# Designing a minibinder against an alpha 1,4-glycosyltransferase domain protein

Target, an alpha 1,4-glycosyltransferase domain-containing protein from Acetobacteraceae (possibly one domain of it): MIFQTFYEGCLGPQELACLTSFIKNGHHVIVYSYSHESLPPFLTGRDAREIMNKEKLFALDSGYHKGSYAIFADIFRWELLKQKGGIWIDTDVMCISENWPQSDIFFGYQDSKIINNAVMKFPAGHPLVAEAAEIAHTLGGHCEWGETGPLLLTSLVNKYNLHKYALPEDVFYPAQFWWARNIREEAVSHDKIDEFRRLGSVCIHLWNECLRTDRIDKNSFPQTESLLHHLLKQYNMLAFYEDYAMKMTLRMLLGCH

Starting minibinder, 63 residues: MARRYNLRGITRREAEELADYLFERFLRIHGAPEDPEALEELRRRFRAAFFEVVREELESQRR

Modelled complex:
């Protein structure tokens, strides 16, 4: 299947591993970026200018999330789905299955109440997506954190009566957001990934937002036998984190920062 | 005081010598694997990372 995302800046090991996991499961990933020529050659880069003019690019200019493109990425997500349709994934989604939902529209519950927007499929020009894009553009950089993401999607799914396309929690969000630290730090059985697959899970969300809020370095090497460590071993992706750790140590030793 | 290396104009031989020196420091910080094959693989990967960091730093110093 073809998956789409946006990323601006230097891809860290978490982003590299998550995007590569889709390729390792026989899928194709398109990464939109304003610097798409700088993407690793194993990723398919597209010019983000195809979707939104670069002059609209912004990072948050204050608060805890200063310097983050996350609000812009939310706007880009809705505009991409409006213009192109297809499947959106966040860059902190780890693929664990070749066999994804085949419906024309899908998204998933993260819990009993909230529909998360880390994984979404819509046809181009769908009314929900067109309204979401309009609201996101109107709010711009002045919105509260999350106003253009899960809460917006949940509200619009209610408005458009689209709950029949909302998949159970186990499909996209088998690891809960309060496990964000545990995904990388708590030892689990090597069978855990297959347990998720038996429940119908096709991916695991790593909850980058929760890590950032708790001041956990998403790019640090995971604890041995953690869920993330098992995923990296299974897909032969440990090198992304090892090489990053080596480079950070090298920069420290060379006095480069 | 922070250790700082002048990377501008570094020769390949000088870079290789620096990489070997820093690898020994890296091992003192993180420990060395006991398996000789794992140690040589770690050295090879460390050298590759070193040259990538040097290239990136030299590119960042361009006009």
């Amino acid at each position: 299947m073809i998956f789409q995302t946006f990323y601006e800046g230097c891809l860290g090991p978490q982003e590299l591993a998550c995007l590569t996991s889709f390729i390792k499961n026989g899928h194709h990933v398109i990464v939109y970026s304003y610097s798409h020529e700088s993407l690793p050659p194993f990723l398919t880069g597209r010019d983000a200018r195809e979707i939104m003019n670069k002059e609209k690019l912004f990072a948050l200019d204050s608060g805890y999330h200063k310097g983050s493109y996350a609000i812009f990425a939310d706007i880009f997500r809705w505009e991409l789905l409006k213009q192109k349709g297809g499947i959106w994934i966040d860059t902190d989604v780890m693929c664990i299955s070749e066999n994804w939902p085949q419906s024309d529209i899908f998204f998933g519950y993260q819990d009993s109440k909230i529909i998360n927007n880390a994984v979404m499929k819509f046809p181009a020009g769908h009314p929900l997506v067109a309204e979401a894009a309009e609201i996101a553009h109107t709010l711009g950089g002045h919105c509260e954190w999350g106003e253009t993401g899960p809460l917006l999607l949940t509200s619009l799914v209610n408005k458009y009566n689209l709950h029949k396309y909302a998949l159970p929690e186990d499909v996209f969000y088998p690891a809960q957001f309060w496990w964000a630290r545990n995904i990388r730090e708590e030892a689990v059985s090597h069978d855990k990934i297959d347990e998720f697959r038996r429940l119908g899970s096709v991916c695991i969300h790593l909850w980058n937002e929760c890590l950032r809020t708790d001041r956990i370095d998403k790019n640090s090497f995971p604890q041995t036998e953690s869920l993330l460590h098992h995923l990296l071993k299974q897909y032969n992706m440990l090198a992304f984190y090892e090489d990053y750790a080596m480079k950070m140590t090298l920069r420290m030793l060379l006095g480069c920062h | 005081m922070a250790r700082r290396y002048n990377l501008r104009g570094i020769t390949r031989r000088e870079a290789e010598e620096l990489a070997d020196y820093l690898f020994e420091r890296f091992l003192r910080i993180h420990g060395a694997p006991e398996d000789p094959e794992a140690l040589e693989e770690l050295r090879r990967r460390f050298r590759a990372a070193f040259f990538e960091v040097v290239r990136e730093e030299l590119e960042s110093q361009r006009r």

The site lies at the target's C-terminus, a helical stretch from A239 to L254 followed by a loop holding G255 and C256. It offers nonpolar side chains (M246, L250, L253, L254), acids (E242, D243) and bases (K247, R251). The binder meets it with an N-terminal loop and two helices. Nothing here is measured: every structure and every effect on binding is a computed prediction.

Each variant is built on the current lead, the best design so far, and compared with it. Mutations are always in the binder.

## The two binder helices

Problem 1. How does R25Q + V53I, one mutation in each helix, compare with the starting design?

Solution. Predicted binding is essentially unchanged. Binder Q25 lies against target L253 as R25 does, and I53 keeps the contacts of V53 with target K247, L250 and R251. Binder E52 stops packing against K247. Both new side chains seem to do much the same job as the old ones, and the starting design remains the lead.

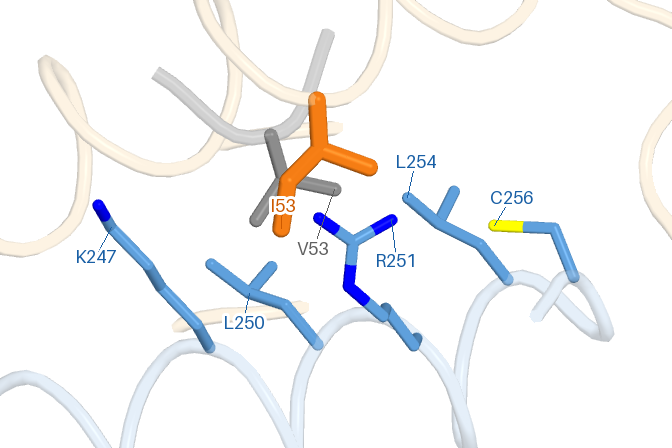
V53I beside target K247, L250, R251, L254 and C256, with the old side chain in gray, the new one in orange and the target's residues in blue. The close-ups each come from a single predicted structure, whose polar contacts are dashed; the text goes by what most predictions agree on, which may be fewer bonds.

Problem 2. What does E52M + E56Y, in helix 2, do to predicted binding?

Solution. It is expected to reduce affinity. In the lead, binder E52 forms a salt bridge with target K247, and E56 forms one with R251. Neither M52 nor Y56 holds a lasting contact with the target, and binder V53 loses touch with R251. Removing the acids that face these two bases is the likely cost, though their separate shares are unknown. The variant is dropped.

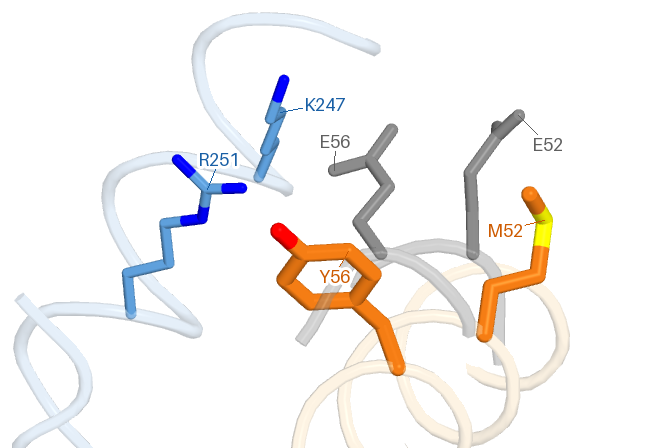
E52M and E56Y with target K247 and R251.

Problem 3. How does R28E in helix 1 + F50Y in helix 2 fare?

Solution. Predicted binding is improved. Binder Y50 rests on target L250 and L254 just as F50 does, keeping the aromatic ring and adding a hydroxyl. Position 28 has no stable contact with the target before or after its charge is reversed. The contacts do not explain the gain, and neither mutation can be credited alone. Both are carried forward in the new lead.

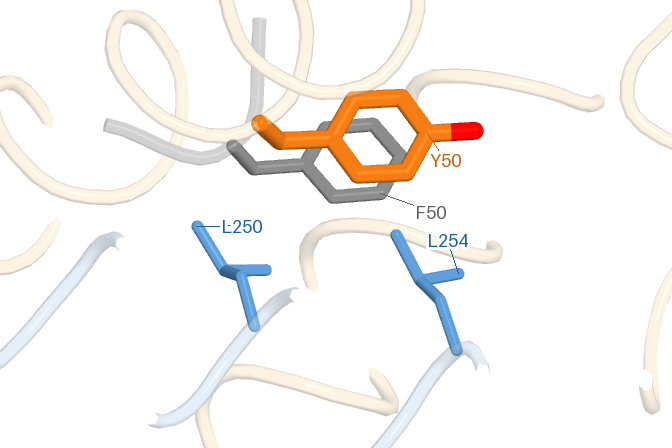
F50Y with target L250 and L254.

Problem 4. What follows from R25E in helix 1 + E57F in helix 2?

Solution. The pair is expected to enhance affinity. Binder E25 only grazes target L253, where R25 packs against it, and F57 does not steadily keep the contact of E57 with target C256 in this model. Elsewhere, binder R45 gains a contact with target A239. With both mutated positions touching less, the contacts give no clear reason for the improvement. The lead now carries R28E + F50Y + R25E + E57F.

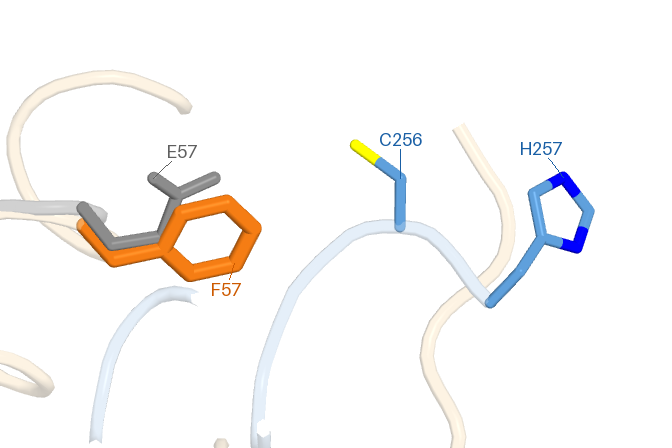
E57F with target C256 and H257.

## The N-terminal loop and the helix faces

Problem 5. What is the effect of A2S in the loop + A49W in helix 2?

Solution. Predicted binding is much weaker. Binder A49 sits just within reach of target M246, K247 and L250. The far larger W49 presses against D243, M246 and K247 and hydrogen-bonds to D243, while binder E25 settles onto L253. However, binder E52 loses its salt bridge with K247, and V53 loses both K247 and R251. At position 2, the faint contact with target G255 extends to M252.

A plausible reading is that tryptophan crowds a tight spot and displaces its neighbours, so new contacts come at the expense of established ones. The lead is retained.

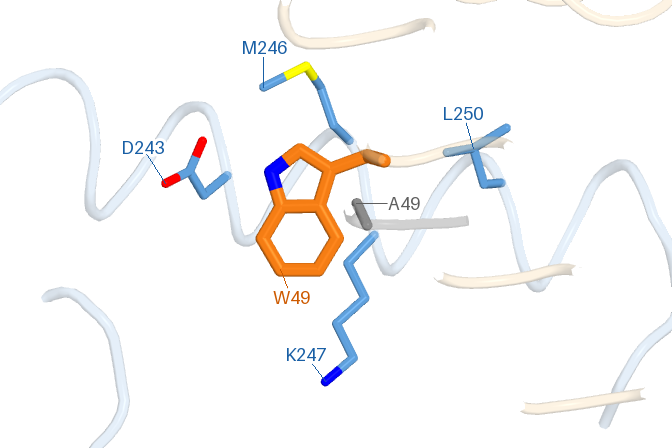
A49W with target D243, M246, K247 and L250.

Problem 6. What does A2S do by itself?

Solution. Predicted binding is about the same. Binder A2 only brushes target G255, and S2 makes no persistent contact. Serine is tolerated on its own, which points to A49W as the main source of the loss in variant 5. A2S is not carried forward.

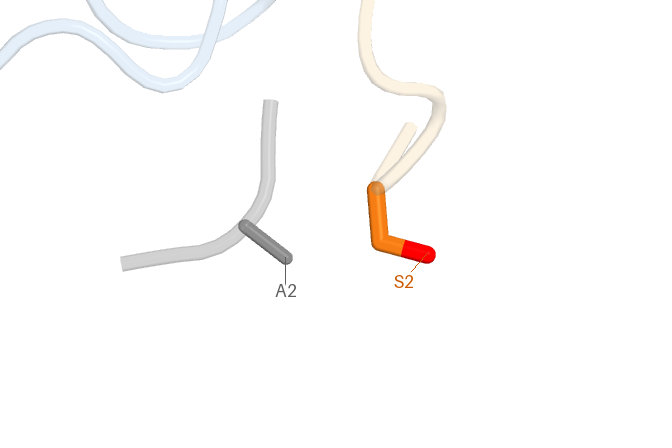
A2S, with the old binder laid onto the new pose and no target residue near enough to be drawn.

Problem 7. How does the loop mutation R3K compare with the current lead?

Solution. The variant is about as likely to bind, by the model. Binder R3 skims target L254, and K3 skims L253 and L254, while binder E25 gains packing against L253. Exchanging one long, positive side chain for another at the fringe of the site appears to matter little, and the lead keeps R3.

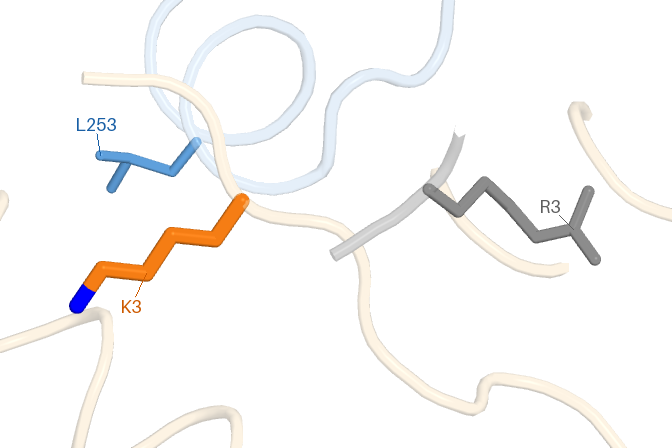
R3K with target L253, the old binder laid onto the new pose.

Problem 8. What happens with L18Y in helix 1?

Solution. Predicted binding is reduced. Binder L18 makes only slight contact with target L254, whereas Y18 packs against it. At the same time, binder Y5 loses its packing on L254 and L22 loses a contact with L250. The larger ring probably competes for space that its neighbours already fill well. The lead keeps L18.

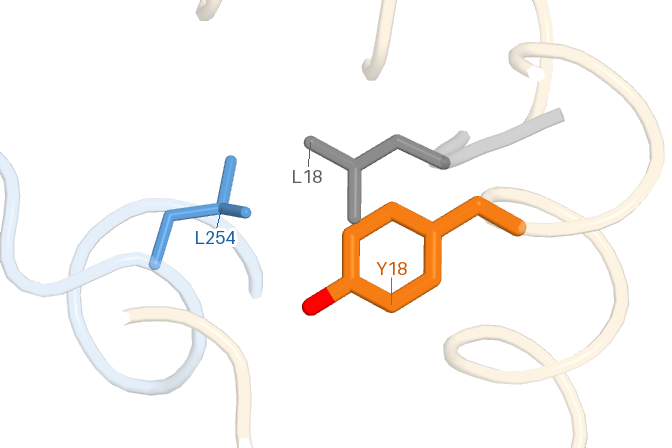
L18Y with target L254.

Problem 9. How does A2T, in the loop, affect the prediction?

Solution. Predicted binding is effectively unchanged. Like serine, threonine gives up the glancing contact of A2 with target G255 and finds no steady replacement. That contact evidently contributes little, and the lead stays as it is.

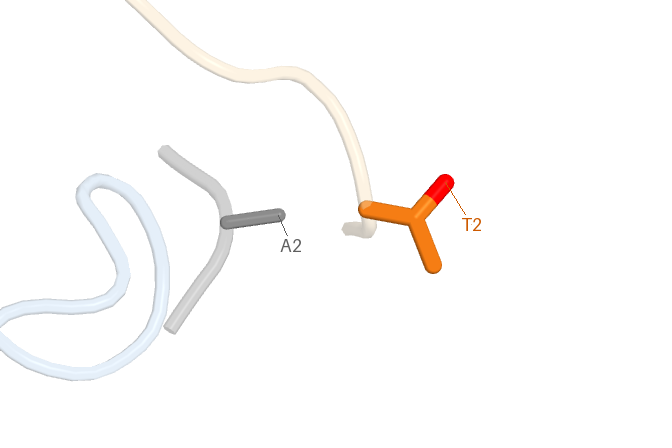
A2T, with the old binder laid onto the new pose and no target residue close enough to appear.

## Around target M246 and the end of helix 2

Problem 10. What is the outcome of F26M in helix 1 + E56Q in helix 2?

Solution. The variant is far less likely to bind, by the model. Binder M26 still touches target M246 and T249, as F26 does, but a flexible chain replaces the flat ring. Q56 hydrogen-bonds to target R251 where E56 forms a salt bridge. Binder A49 also gains packing against K247. The partners are preserved, so the loss may lie in the quality of the contacts: a looser fit, a missing charge, or both. Neither mutation is kept.

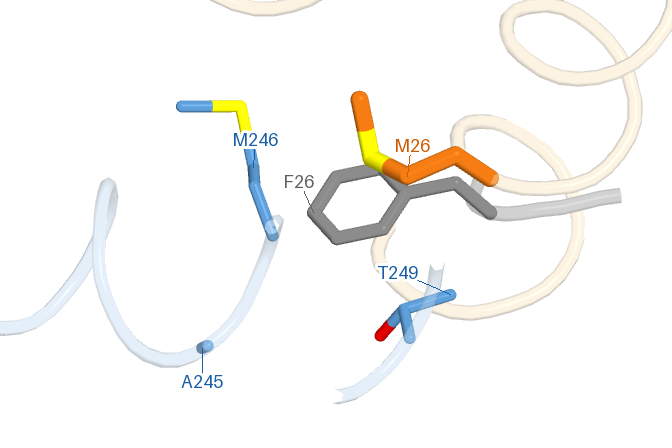
F26M with target A245, M246 and T249.

Problem 11. How does L42F, in helix 2, fare?

Solution. Predicted binding is stronger. Binder L42 contacts target M246, while F42 keeps M246 and also reaches E242. Aromatic rings pack well against methionine and can cover the nonpolar stem of a glutamate, which probably explains the gain. Here a larger side chain fits without costing its neighbours any contacts. As the only mutation, L42F earns the credit, and it joins the lead.

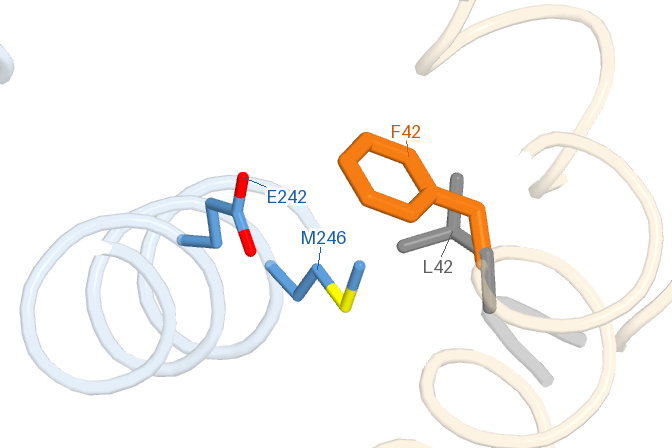
L42F with target E242 and M246.

Problem 12. What does A2I in the loop + F57Y in helix 2 do?

Solution. Predicted binding stays about level. Binder I2 packs against target G255, which A2 only grazes. In the model of the current lead, F57 does rest on target C256, and Y57 does likewise. Neither the closer loop contact nor the added hydroxyl brings an evident benefit at this edge of the site, so the lead is unchanged.

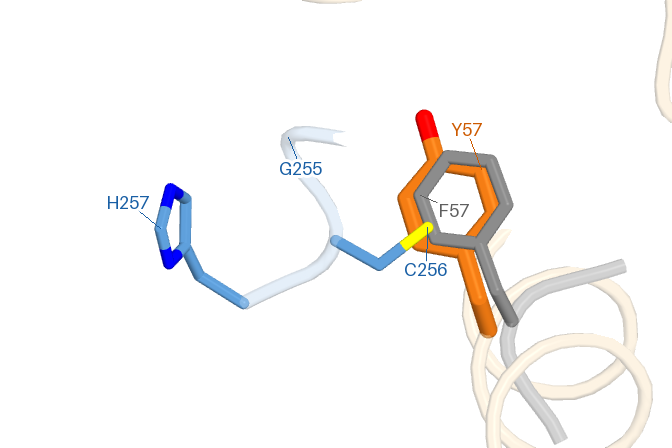
F57Y with target G255, C256 and H257.

Problem 13. How does F42E + E56P, both in helix 2, compare with the lead?

Solution. It is expected to reduce affinity sharply. The model cannot place this binder reliably, so its new contacts are unknown. In the lead, F42 covers target E242 and M246, and E56 pairs with R251. Glutamate at 42 would put a negative charge near the target's acidic E242, while proline at 56 removes the salt bridge and tends to break helices. Either could be responsible, and both are discarded.

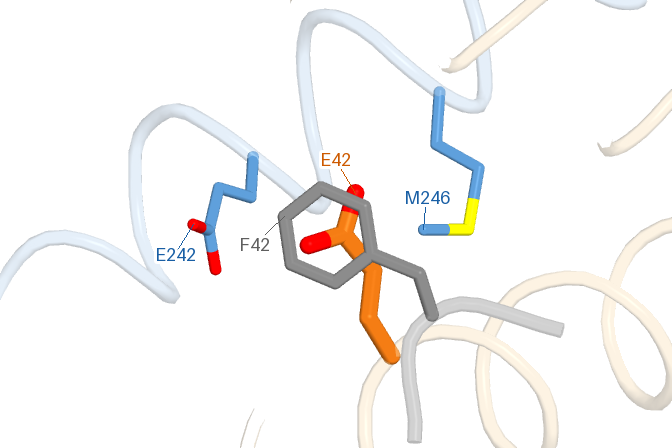
F42E with target E242 and M246.

Problem 14. What follows from F26Q in helix 1 + A49F in helix 2?

Solution. Predicted binding is far weaker, and no dependable binding arrangement emerges. Glutamine replaces the ring that lies on target M246 and T249 with a polar group. Phenylalanine adds bulk where A49 just reaches M246, K247 and L250. The result echoes variants 10 and 5, but it cannot be pinned on either mutation. The lead stands.

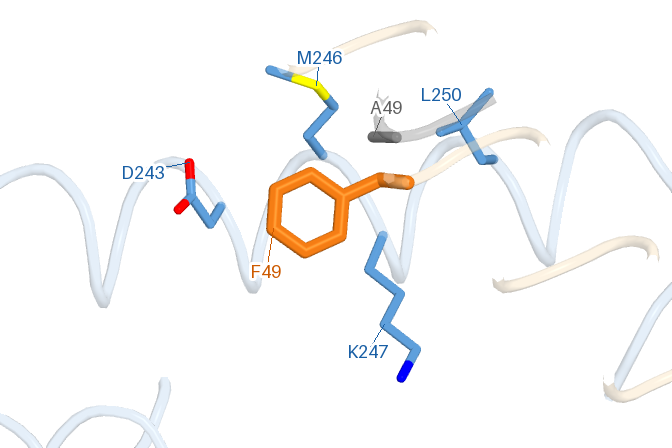
A49F with target D243, M246, K247 and L250.

Problem 15. What is the effect of H30I in helix 1 + F46M in helix 2?

Solution. Predicted binding is greatly reduced, with the binder's position too uncertain to read new contacts. In the lead, H30 hydrogen-bonds to target T249, which an isoleucine side chain cannot do. F46 lies across target M246 and L250, a surface that methionine may fill less well. The two effects cannot be separated, and the variant is set aside.

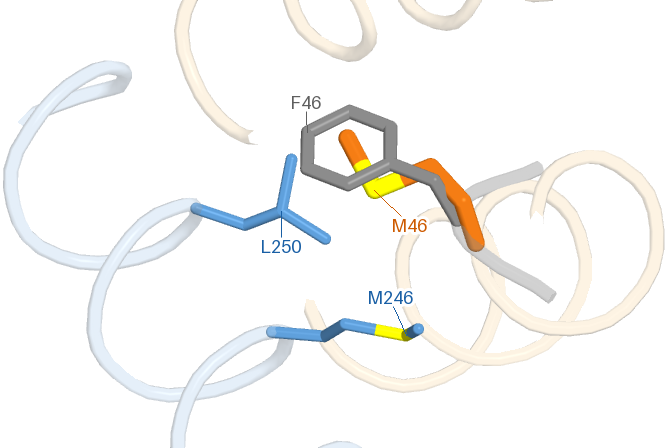
F46M with target M246 and L250.

## The complete interface

The best design overall is variant 11, which carries R25E + R28E + L42F + F50Y + E57F. Its predicted binding is much stronger than that of the starting design, and its interface is modelled with confidence.

Final sequence: MARRYNLRGITRREAEELADYLFEEFLEIHGAPEDPEALEEFRRRFRAAYFEVVREFLESQRR

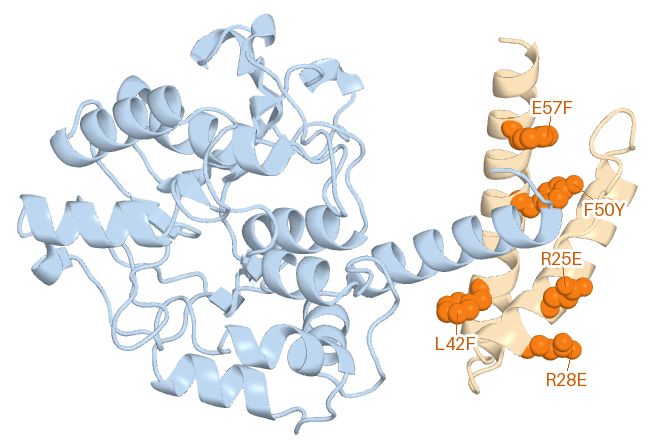
The whole final complex, with the target in pale blue, the binder in pale orange and the side chains that differ from the start as orange spheres.

## What this target wants from a binder

The predictions favor aromatic and other nonpolar side chains along the target's hydrophobic face. Binder F26, F42 and F46 surround target M246, F46 and Y50 cover L250, and Y5, L22 and Y50 meet L254, with L22 also reaching L253. Phenylalanine at 42 has the clearest support, since it improves predicted binding on its own. Every variant that replaces F26 or F46 does much worse, though always alongside a second mutation.

Around that core, the predictions favor matched polar partners. Binder R45 pairs with target E242 and D243, E52 with K247 and E56 with R251, while H30 hydrogen-bonds to T249. Position 45 is never varied, and the evidence for the others comes from paired mutations. Position 53 accepts valine or isoleucine against K247 and R251. Positions 2, 3, 25 and 57, at the margins, tolerate the alternatives tried.

The predictions argue against large rings at 18 and 49, where leucine and alanine appear to suit the available space. They also suggest avoiding the loss of the acids facing K247 and R251, a negative charge at 42 and a proline in helix 2. Extra bulk is favored where it adds to the packing while leaving neighbouring contacts in place.